# Mutational analysis of a nanobody designed against a DUF4406 domain-containing protein

The target was a DUF4406 domain-containing protein: MNRKPTIYVAGPMRGFENYNYPAFDRCSRVLRDQGWQVINPAELDRDAGKPTSTSYDFDPDNNYEDHEFMRNALKRDMVAICDDCTAIYMMSGWEKSKGANAELALARALGIKVFYEAPLPK

The starting nanobody, numbered sequentially like the target, was: DVQLQESGGGLVQAGGSLRLSCAASGSIDDLYTIGWWRQAPGKEREFVARIKIYGSTKLADSVKGRFTISIDSAENTLALQMNRLKPEDTAVYYCFALDDGAYWGQGTQVTVSS

Here is the predicted structure of the unmutated complex.
């Protein structure tokens, strides 16, 4: 039996108001309406605890709590991709996100289908 | 790969009805989900209705009570019965299918005149 269609939402968080969580949530709603089971890292962050730093002050290179948050979140997300996902969805703006690029590289290594949000509208 | 072909679009007066059909290249029973999305000019594509083959049916709030989604197993087609149409329903309607991949039809135009 094939795995249930499960899609991970990848995209930029740092430097966006509210860690861009509203955009992740909007994408997740669209994907759930398509019938996907959705792994939304914004929901995972809310469940595990949000960063104490604001999205504009987040500095994992110079702040220990931010460093630990980043490492734990990325590990959690990579495990979810490996264990649960049949696809990855790359939100607009992913190209400048180190985390999203790492997740894409993992997805490609696993042979997971890749979908891209259209850059819209111009 | 699943190929989808919509039909049944056209021009209709407000209050009228249309029935859209979507033919699939393989058995619809092998899909996880099949449904309808629509896109009005200048707007994002939006959810209309879907059937999870081994689950429930869902309709968007804006169409509940007016639209009905169904599968005709004998013809292997998905249908969308659209009643009490409003000008706001004017859009290109797309068939969507999900199995291991995600597939879209070419779309069919529905225009509702006031």
């Amino acid at each position: 039996m094939n795995r249930k269609p499960t899609i991970y939402v990848a995209g930029p968080m740092r430097g966006f108001e509210n860690y861009n969580y509203p955009a992740f949530d909007r994408c997740s709603r669209v994907l759930r309406d398509q019938g996907w089971q959705v792994i939304n890292p914004a929901e995972l962050d809310r469940d595990a605890g949000k960063p104490t730093s604001t999205s504009y002050d987040f500095d994992p290179d110079n702040n220990y709590e931010d460093h630990e948050f980043m490492r734990n979140a990325l590990k959690r997300d990579m495990v979810a991709i490996c264990d649960d996902c049949t696809a990855i969805y790359m939100m607009s703006g992913w190209e400048k996100s180190k985390g999203a690029n790492a997740e894409l590289a993992l997805a490609r290594a696993l042979g997971i289908k890749v979908f891209y949000e259209a850059p819209l509208p111009k | 790969d699943v190929q989808l072909q919509e039909s049944g679009g056209g021009l209709v007066q407000a209050g009228g009805s249309l029935r859209l059909s979507c033919a699939a290249s393989g058995s619809i029973d092998d899909l996880y989900t099949i449904g309808w999305w629509r896109q009005a000019p200048g707007k994002e594509r939006e959810f209309v209705a879907r059937i999870k083959i081994y689950g429930s049916t869902k309709l968007a709030d804006s169409v509940k009570g007016r639209f009905t989604i169904s599968i005709d197993s004998a013809e292997n087609t998905l249908a969308l019965q659209m009643n009490r149409l409003k000008p706001e329903d004017t859009a290109v309607y797309y068939c969507f299918a999900l199995d291991d991949g995600a597939y879209w039809g070419q779309g069919t135009q529905v225009t509702v005149s006031s």

All structures and binding effects were model predictions, and experiments might show otherwise.

## 1. T33N

T33N replaced a CDR1 threonine that rested against target G35. The mutation was a heavy loser for predicted binding, so the starting design remained the baseline. No reliable pose emerged, leaving the cause uncertain, although the longer amide may have fitted poorly against the target backbone.

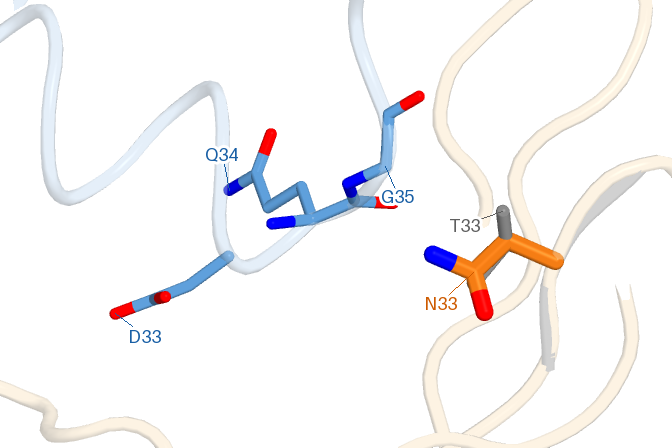
T33N overlaid on the baseline pose, with the old side chain gray, the new one orange, and target D33, Q34 and G35 blue. Here and below, any dashes link polar atoms that lie close in one sampled model; the description keeps to bonds found in a majority of the models.

## 2. G101M

G101M added a long hydrophobic side chain where CDR3 had only grazed target K113. It sharply lowered predicted affinity relative to the baseline and was discarded. The binder could not be placed confidently; methionine may have been a poor partner for the charged lysine.

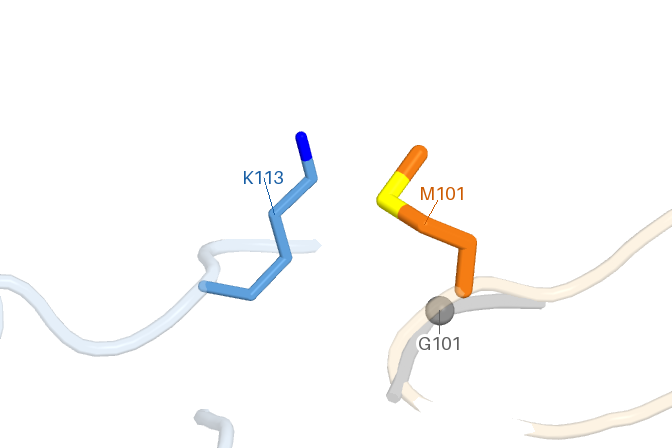
G101M beside target K113.

## 3. G101D and A102M

G101D altered the same glycine near target K113, while A102M extended an alanine lying against target F115. Predicted affinity increased, and this design became the baseline. Binder D101 formed a salt bridge with target K113, and M102 reached target W36 as well as F115. Charge pairing and fuller coverage of the aromatic rings were both plausible causes, but could not be separated.

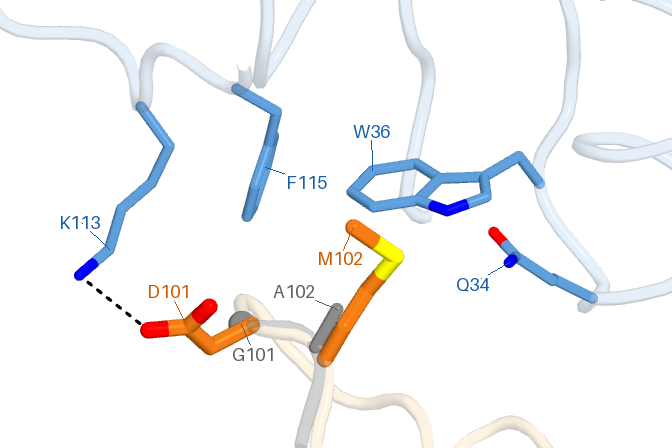
G101D and A102M with target Q34, W36, K113 and F115.

## 4. D29S

D29S removed a CDR1 charge that had no stable target contact. Carrying it, the binder was predicted to bind much like the baseline, and it was not adopted. Serine made no lasting contact either, consistent with a position outside the interface.

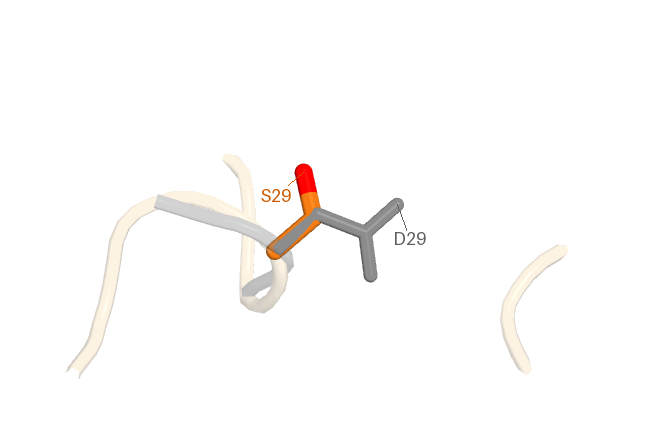
D29S, with no target residue near enough to draw.

## 5. T33S and M102E

T33S trimmed the threonine on target G35, and M102E replaced the methionine covering target W36 and F115. The modelled hold became far looser, and the pair was rejected. The pose shifted, with binder S33 hydrogen bonding to the target Q34 backbone and E102 to target W36. Glutamate still lay against both rings, where partly burying its charge may have cost more than a hydrogen bond returned.

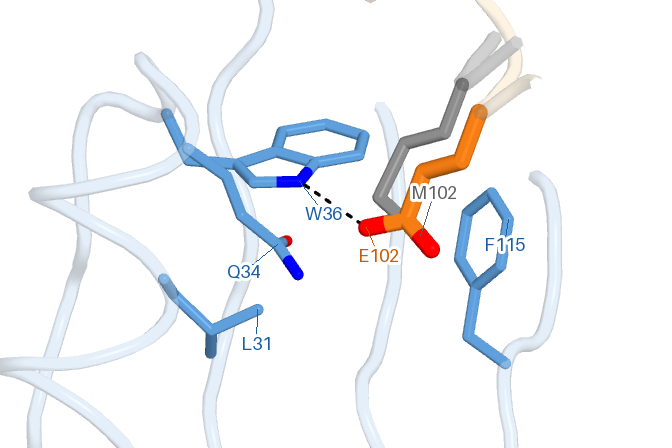
M102E with target L31, Q34, W36 and F115.

## 6. I53W, T57I and M102E

I53W and T57I changed CDR2 residues without persistent contacts, while M102E again replaced the methionine on target W36 and F115. The combination lost heavily in predicted binding and was dropped. No dependable pose was obtained. The recurring glutamate was a suspect, though the bulkier CDR2 residues could also have contributed.

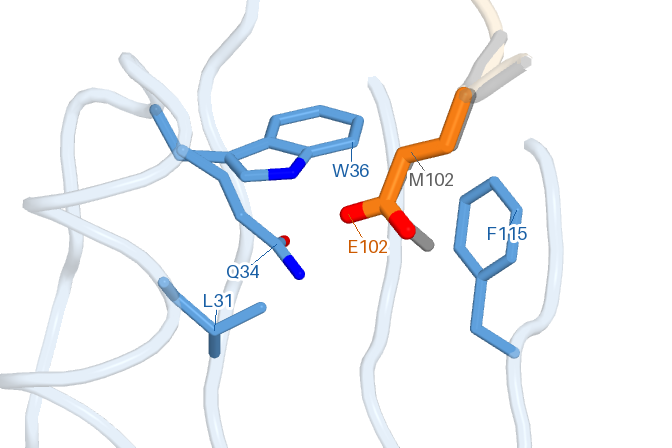
M102E overlaid on the baseline pose, with target L31, Q34, W36 and F115.

## 7. L98Y and D101H

L98Y enlarged a CDR3 leucine nestled against target P5, G35 and W36, and D101H removed the acid paired with target K113. Together they greatly lowered computed affinity, so the baseline stood. The binding geometry was unresolved, but crowding by tyrosine and loss of the charge pair were both possible explanations.

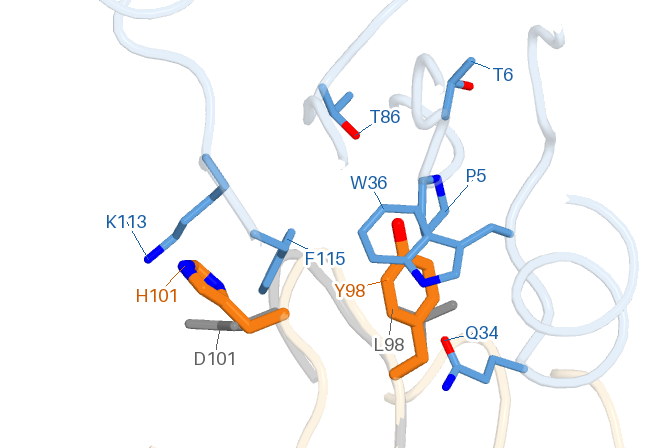
L98Y and D101H overlaid on the baseline pose, with target P5, T6, Q34, W36, T86, K113 and F115.

## 8. F96H and D101N

F96H made the ring against target Q34 more polar, and D101N neutralized the partner of target K113. Predicted affinity decreased steeply, and neither was kept. Both residues still touched their partners, but the salt bridge disappeared, as did the contacts of binder K52 with target G35 and binder M102 with target W36. Similar shape apparently could not substitute for the original chemistry.

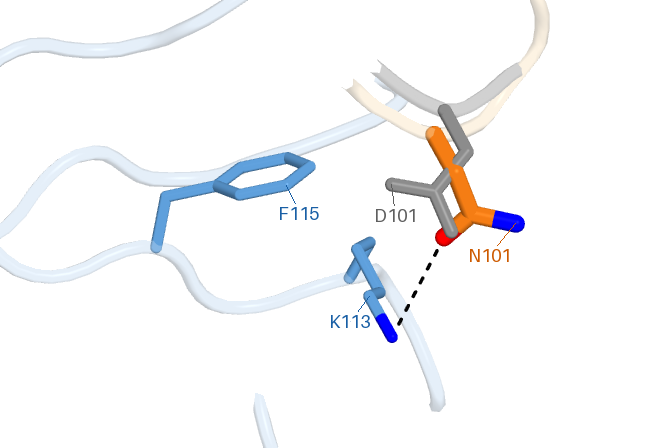
D101N with target K113 and F115.

## 9. D29S, Y32S and K52L

D29S, away from the interface, accompanied Y32S, which removed a ring from target K4 and P5, and K52L, which replaced a lysine against target G35. This design was predicted to bind far worse than the baseline and was set aside. It had no credible pose. Since D29S alone had been neutral, suspicion fell on the other two mutations.

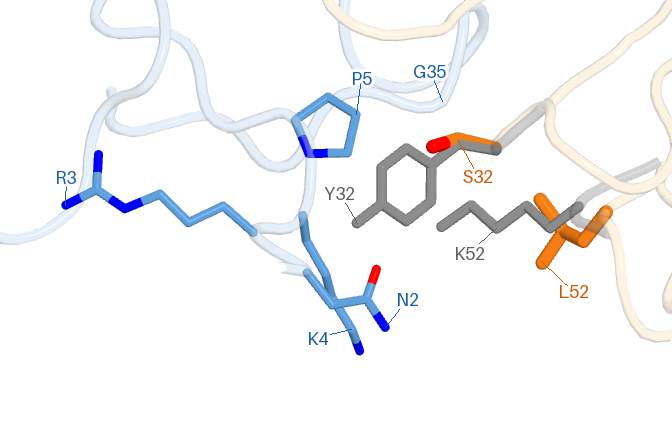
Y32S and K52L overlaid on the baseline pose, with target N2, R3, K4, P5 and G35.

## 10. Y32S, T33S and D99T

Y32S and T33S shortened CDR1 side chains covering target K4, P5 and G35, while D99T changed a CDR3 residue brushing target P5. The expected hold was much looser, and the baseline was retained. No trustworthy complex emerged, but a second loss involving Y32S suggested that packing tyrosine against proline mattered.

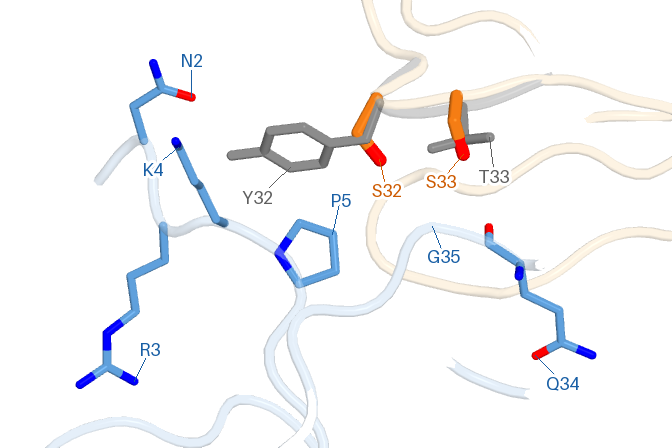
Y32S and T33S overlaid on the baseline pose, with target N2, R3, K4, P5, Q34 and G35.

## 11. R50D, D101Y and M102F

R50D reversed a CDR2 charge lightly touching target R32, D33 and G35. D101Y and M102F introduced rings where CDR3 met target K113, W36 and F115. The set was a major loser for predicted binding and was abandoned. Without a reliable pose, repulsion from target D33, loss of the salt bridge and crowding all remained conjectures.

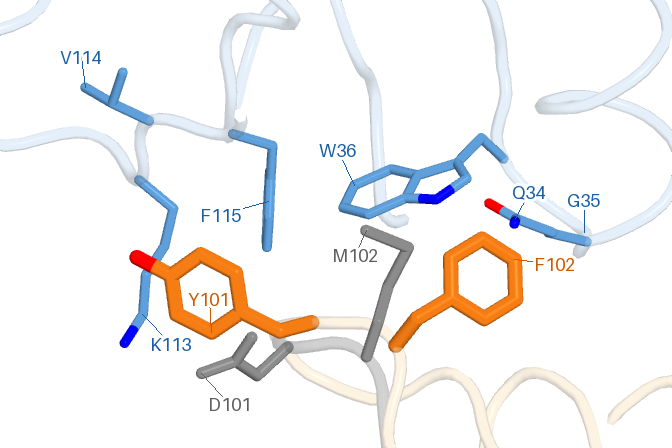
D101Y and M102F overlaid on the baseline pose, with target Q34, G35, W36, K113, V114 and F115.

## 12. T33S

T33S alone removed a methyl group from the residue against target G35. It raised predicted affinity and entered the baseline. Serine hydrogen bonded to the target Q34 backbone, perhaps because the smaller side chain could orient its hydroxyl more freely. Design 5 differed from this one only by M102E, which tied that earlier loss to the glutamate.

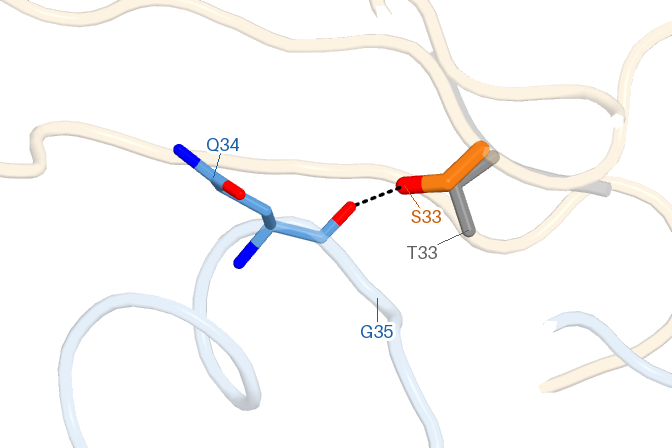
T33S with target Q34 and G35.

## 13. Y32S, I53D and D99T

Y32S removed the ring on target K4 and P5, I53D added charge at a position without stable contacts, and D99T altered a residue skimming target P5. Computed affinity decreased, and the baseline was unchanged. Binder S32 touched only target P5, which T99 still skimmed, and binder D101 lost target F115. Binder D53 gained a salt bridge to target K4, and K52 a hydrogen bond to the target G35 backbone. These polar gains apparently did not offset the lost packing.

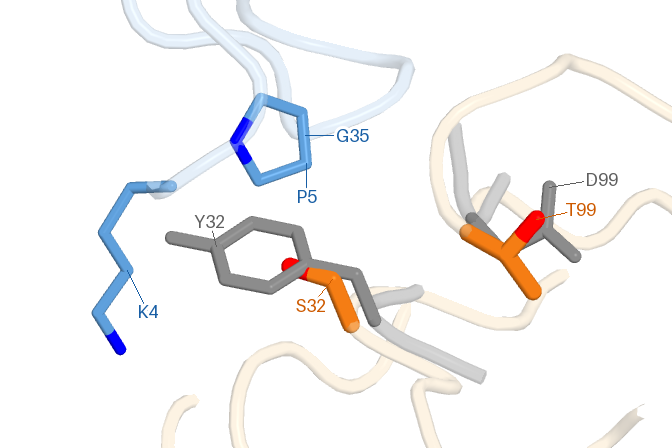
Y32S and D99T with target K4, P5 and G35.

## 14. K52L, I53D and Y54D

K52L replaced the lysine against target G35, while I53D and Y54D made two noncontacting CDR2 residues acidic. Carrying all three, the binder was predicted to bind better and became the baseline. Leucine only grazed target G35, and neither aspartate made a steady contact, so the contacts did not explain the gain. A more negative loop might have complemented target R3 and K4 at a distance.

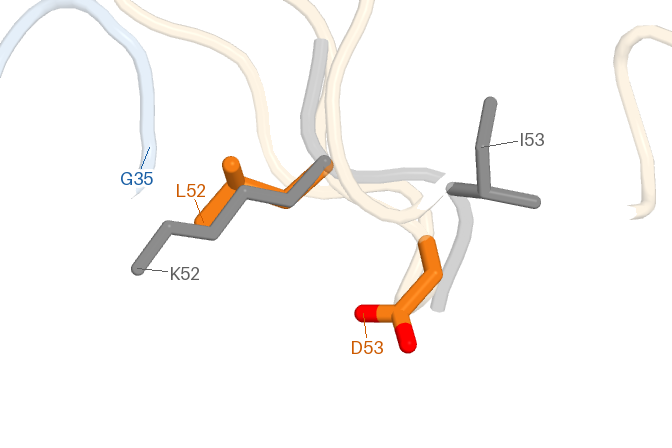
K52L and I53D with target G35.

## 15. L52K and M102E

L52K restored lysine at the edge of target G35, and M102E replaced the methionine on target W36 and F115. The predicted hold loosened, and both were rejected. Lysine made only glancing contact, while glutamate touched both rings and hydrogen bonded to target W36. Desolvating the acid probably carried a cost again, although the reversion may have contributed.

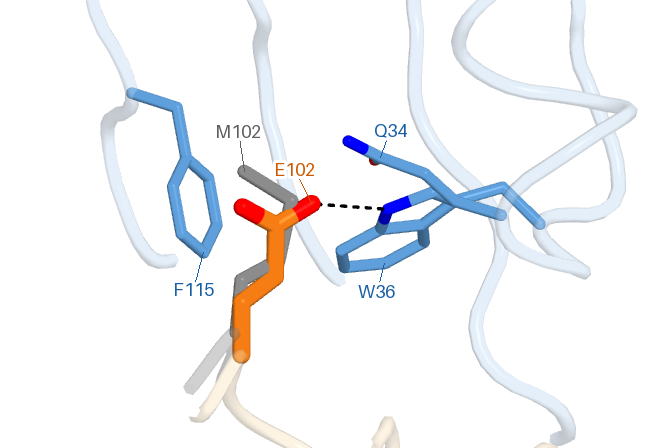
M102E with target Q34, W36 and F115.

## 16. S33D and D101R

S33D replaced the serine bonded to the target Q34 backbone, and D101R reversed the charge lying against target K113 and F115. The pair lost badly in modelled binding and was not retained. No convincing pose was found. Arginine could have repelled target K113, and aspartate lacked serine's hydrogen bond donor.

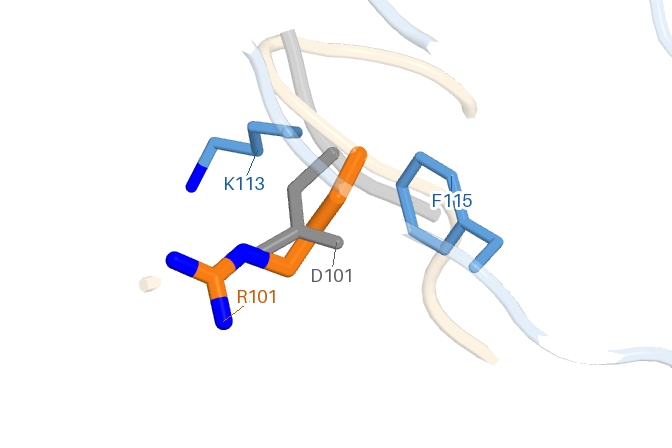
D101R overlaid on the baseline pose, with target K113 and F115.

## 17. L52K, T57I and M102E

L52K, bordering target G35, and M102E, against target W36 and F115, were joined by T57I at a noncontacting position. They lowered predicted affinity, leaving the baseline in place. The mutated residues at 52 and 102 made the same contacts as in design 15, and isoleucine added no stable one, suggesting the same penalty.

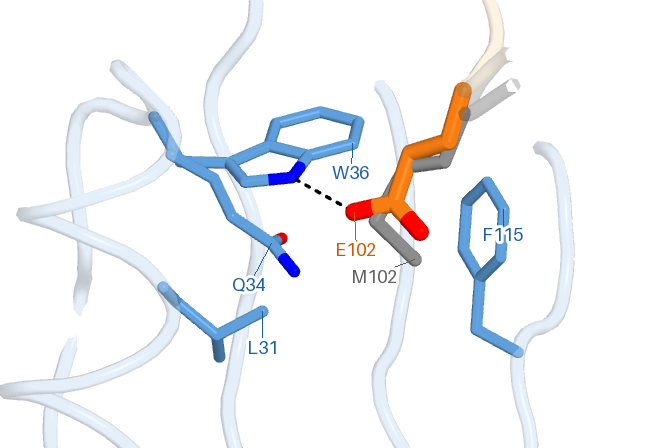
M102E with target L31, Q34, W36 and F115.

## The final design and the preferences of the target

Design 14 was the best overall and was predicted to bind far better than the start, with a confidently modelled interface. It carried T33S, K52L, I53D, Y54D, G101D and A102M.

Its sequence was: DVQLQESGGGLVQAGGSLRLSCAASGSIDDLYSIGWWRQAPGKEREFVARILDDGSTKLADSVKGRFTISIDSAENTLALQMNRLKPEDTAVYYCFALDDDMYWGQGTQVTVSS

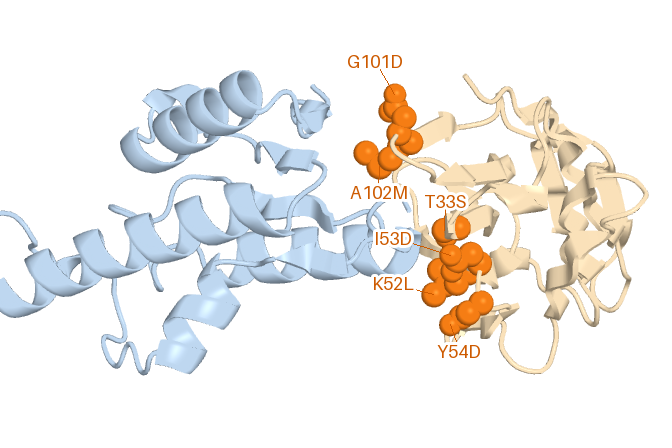
The final complex, with the target pale blue, the binder pale orange and side chains differing from the start as orange spheres.

The predictions favored a binder with an acid at 101 to pair with target K113, a flexible hydrophobic residue at 102 across target W36 and F115, and a small hydroxyl side chain at 33 for the target Q34 backbone. They also supported keeping binder Y32 on target K4 and P5, and binder L98 and F96 on the patch formed by target P5 and Q34 to W36, although these were changed only in combinations. Leucine at 52 with acids at 53 and 54 was favored as a group.

Other binder residues completed the interface without being tested individually. Framework aromatics W37 and F47 covered the target helix around D33, K58 formed a salt bridge with that aspartate, R50 hydrogen bonded to its backbone, and D100 lay against target K113.

The predictions most directly disfavored asparagine at binder position 33, methionine at 101 and glutamate at 102. Every design that gave up binder Y32 or D101 also fared worse, and new polar contacts did not rescue designs that sacrificed aromatic packing or placed a charge against the target's rings.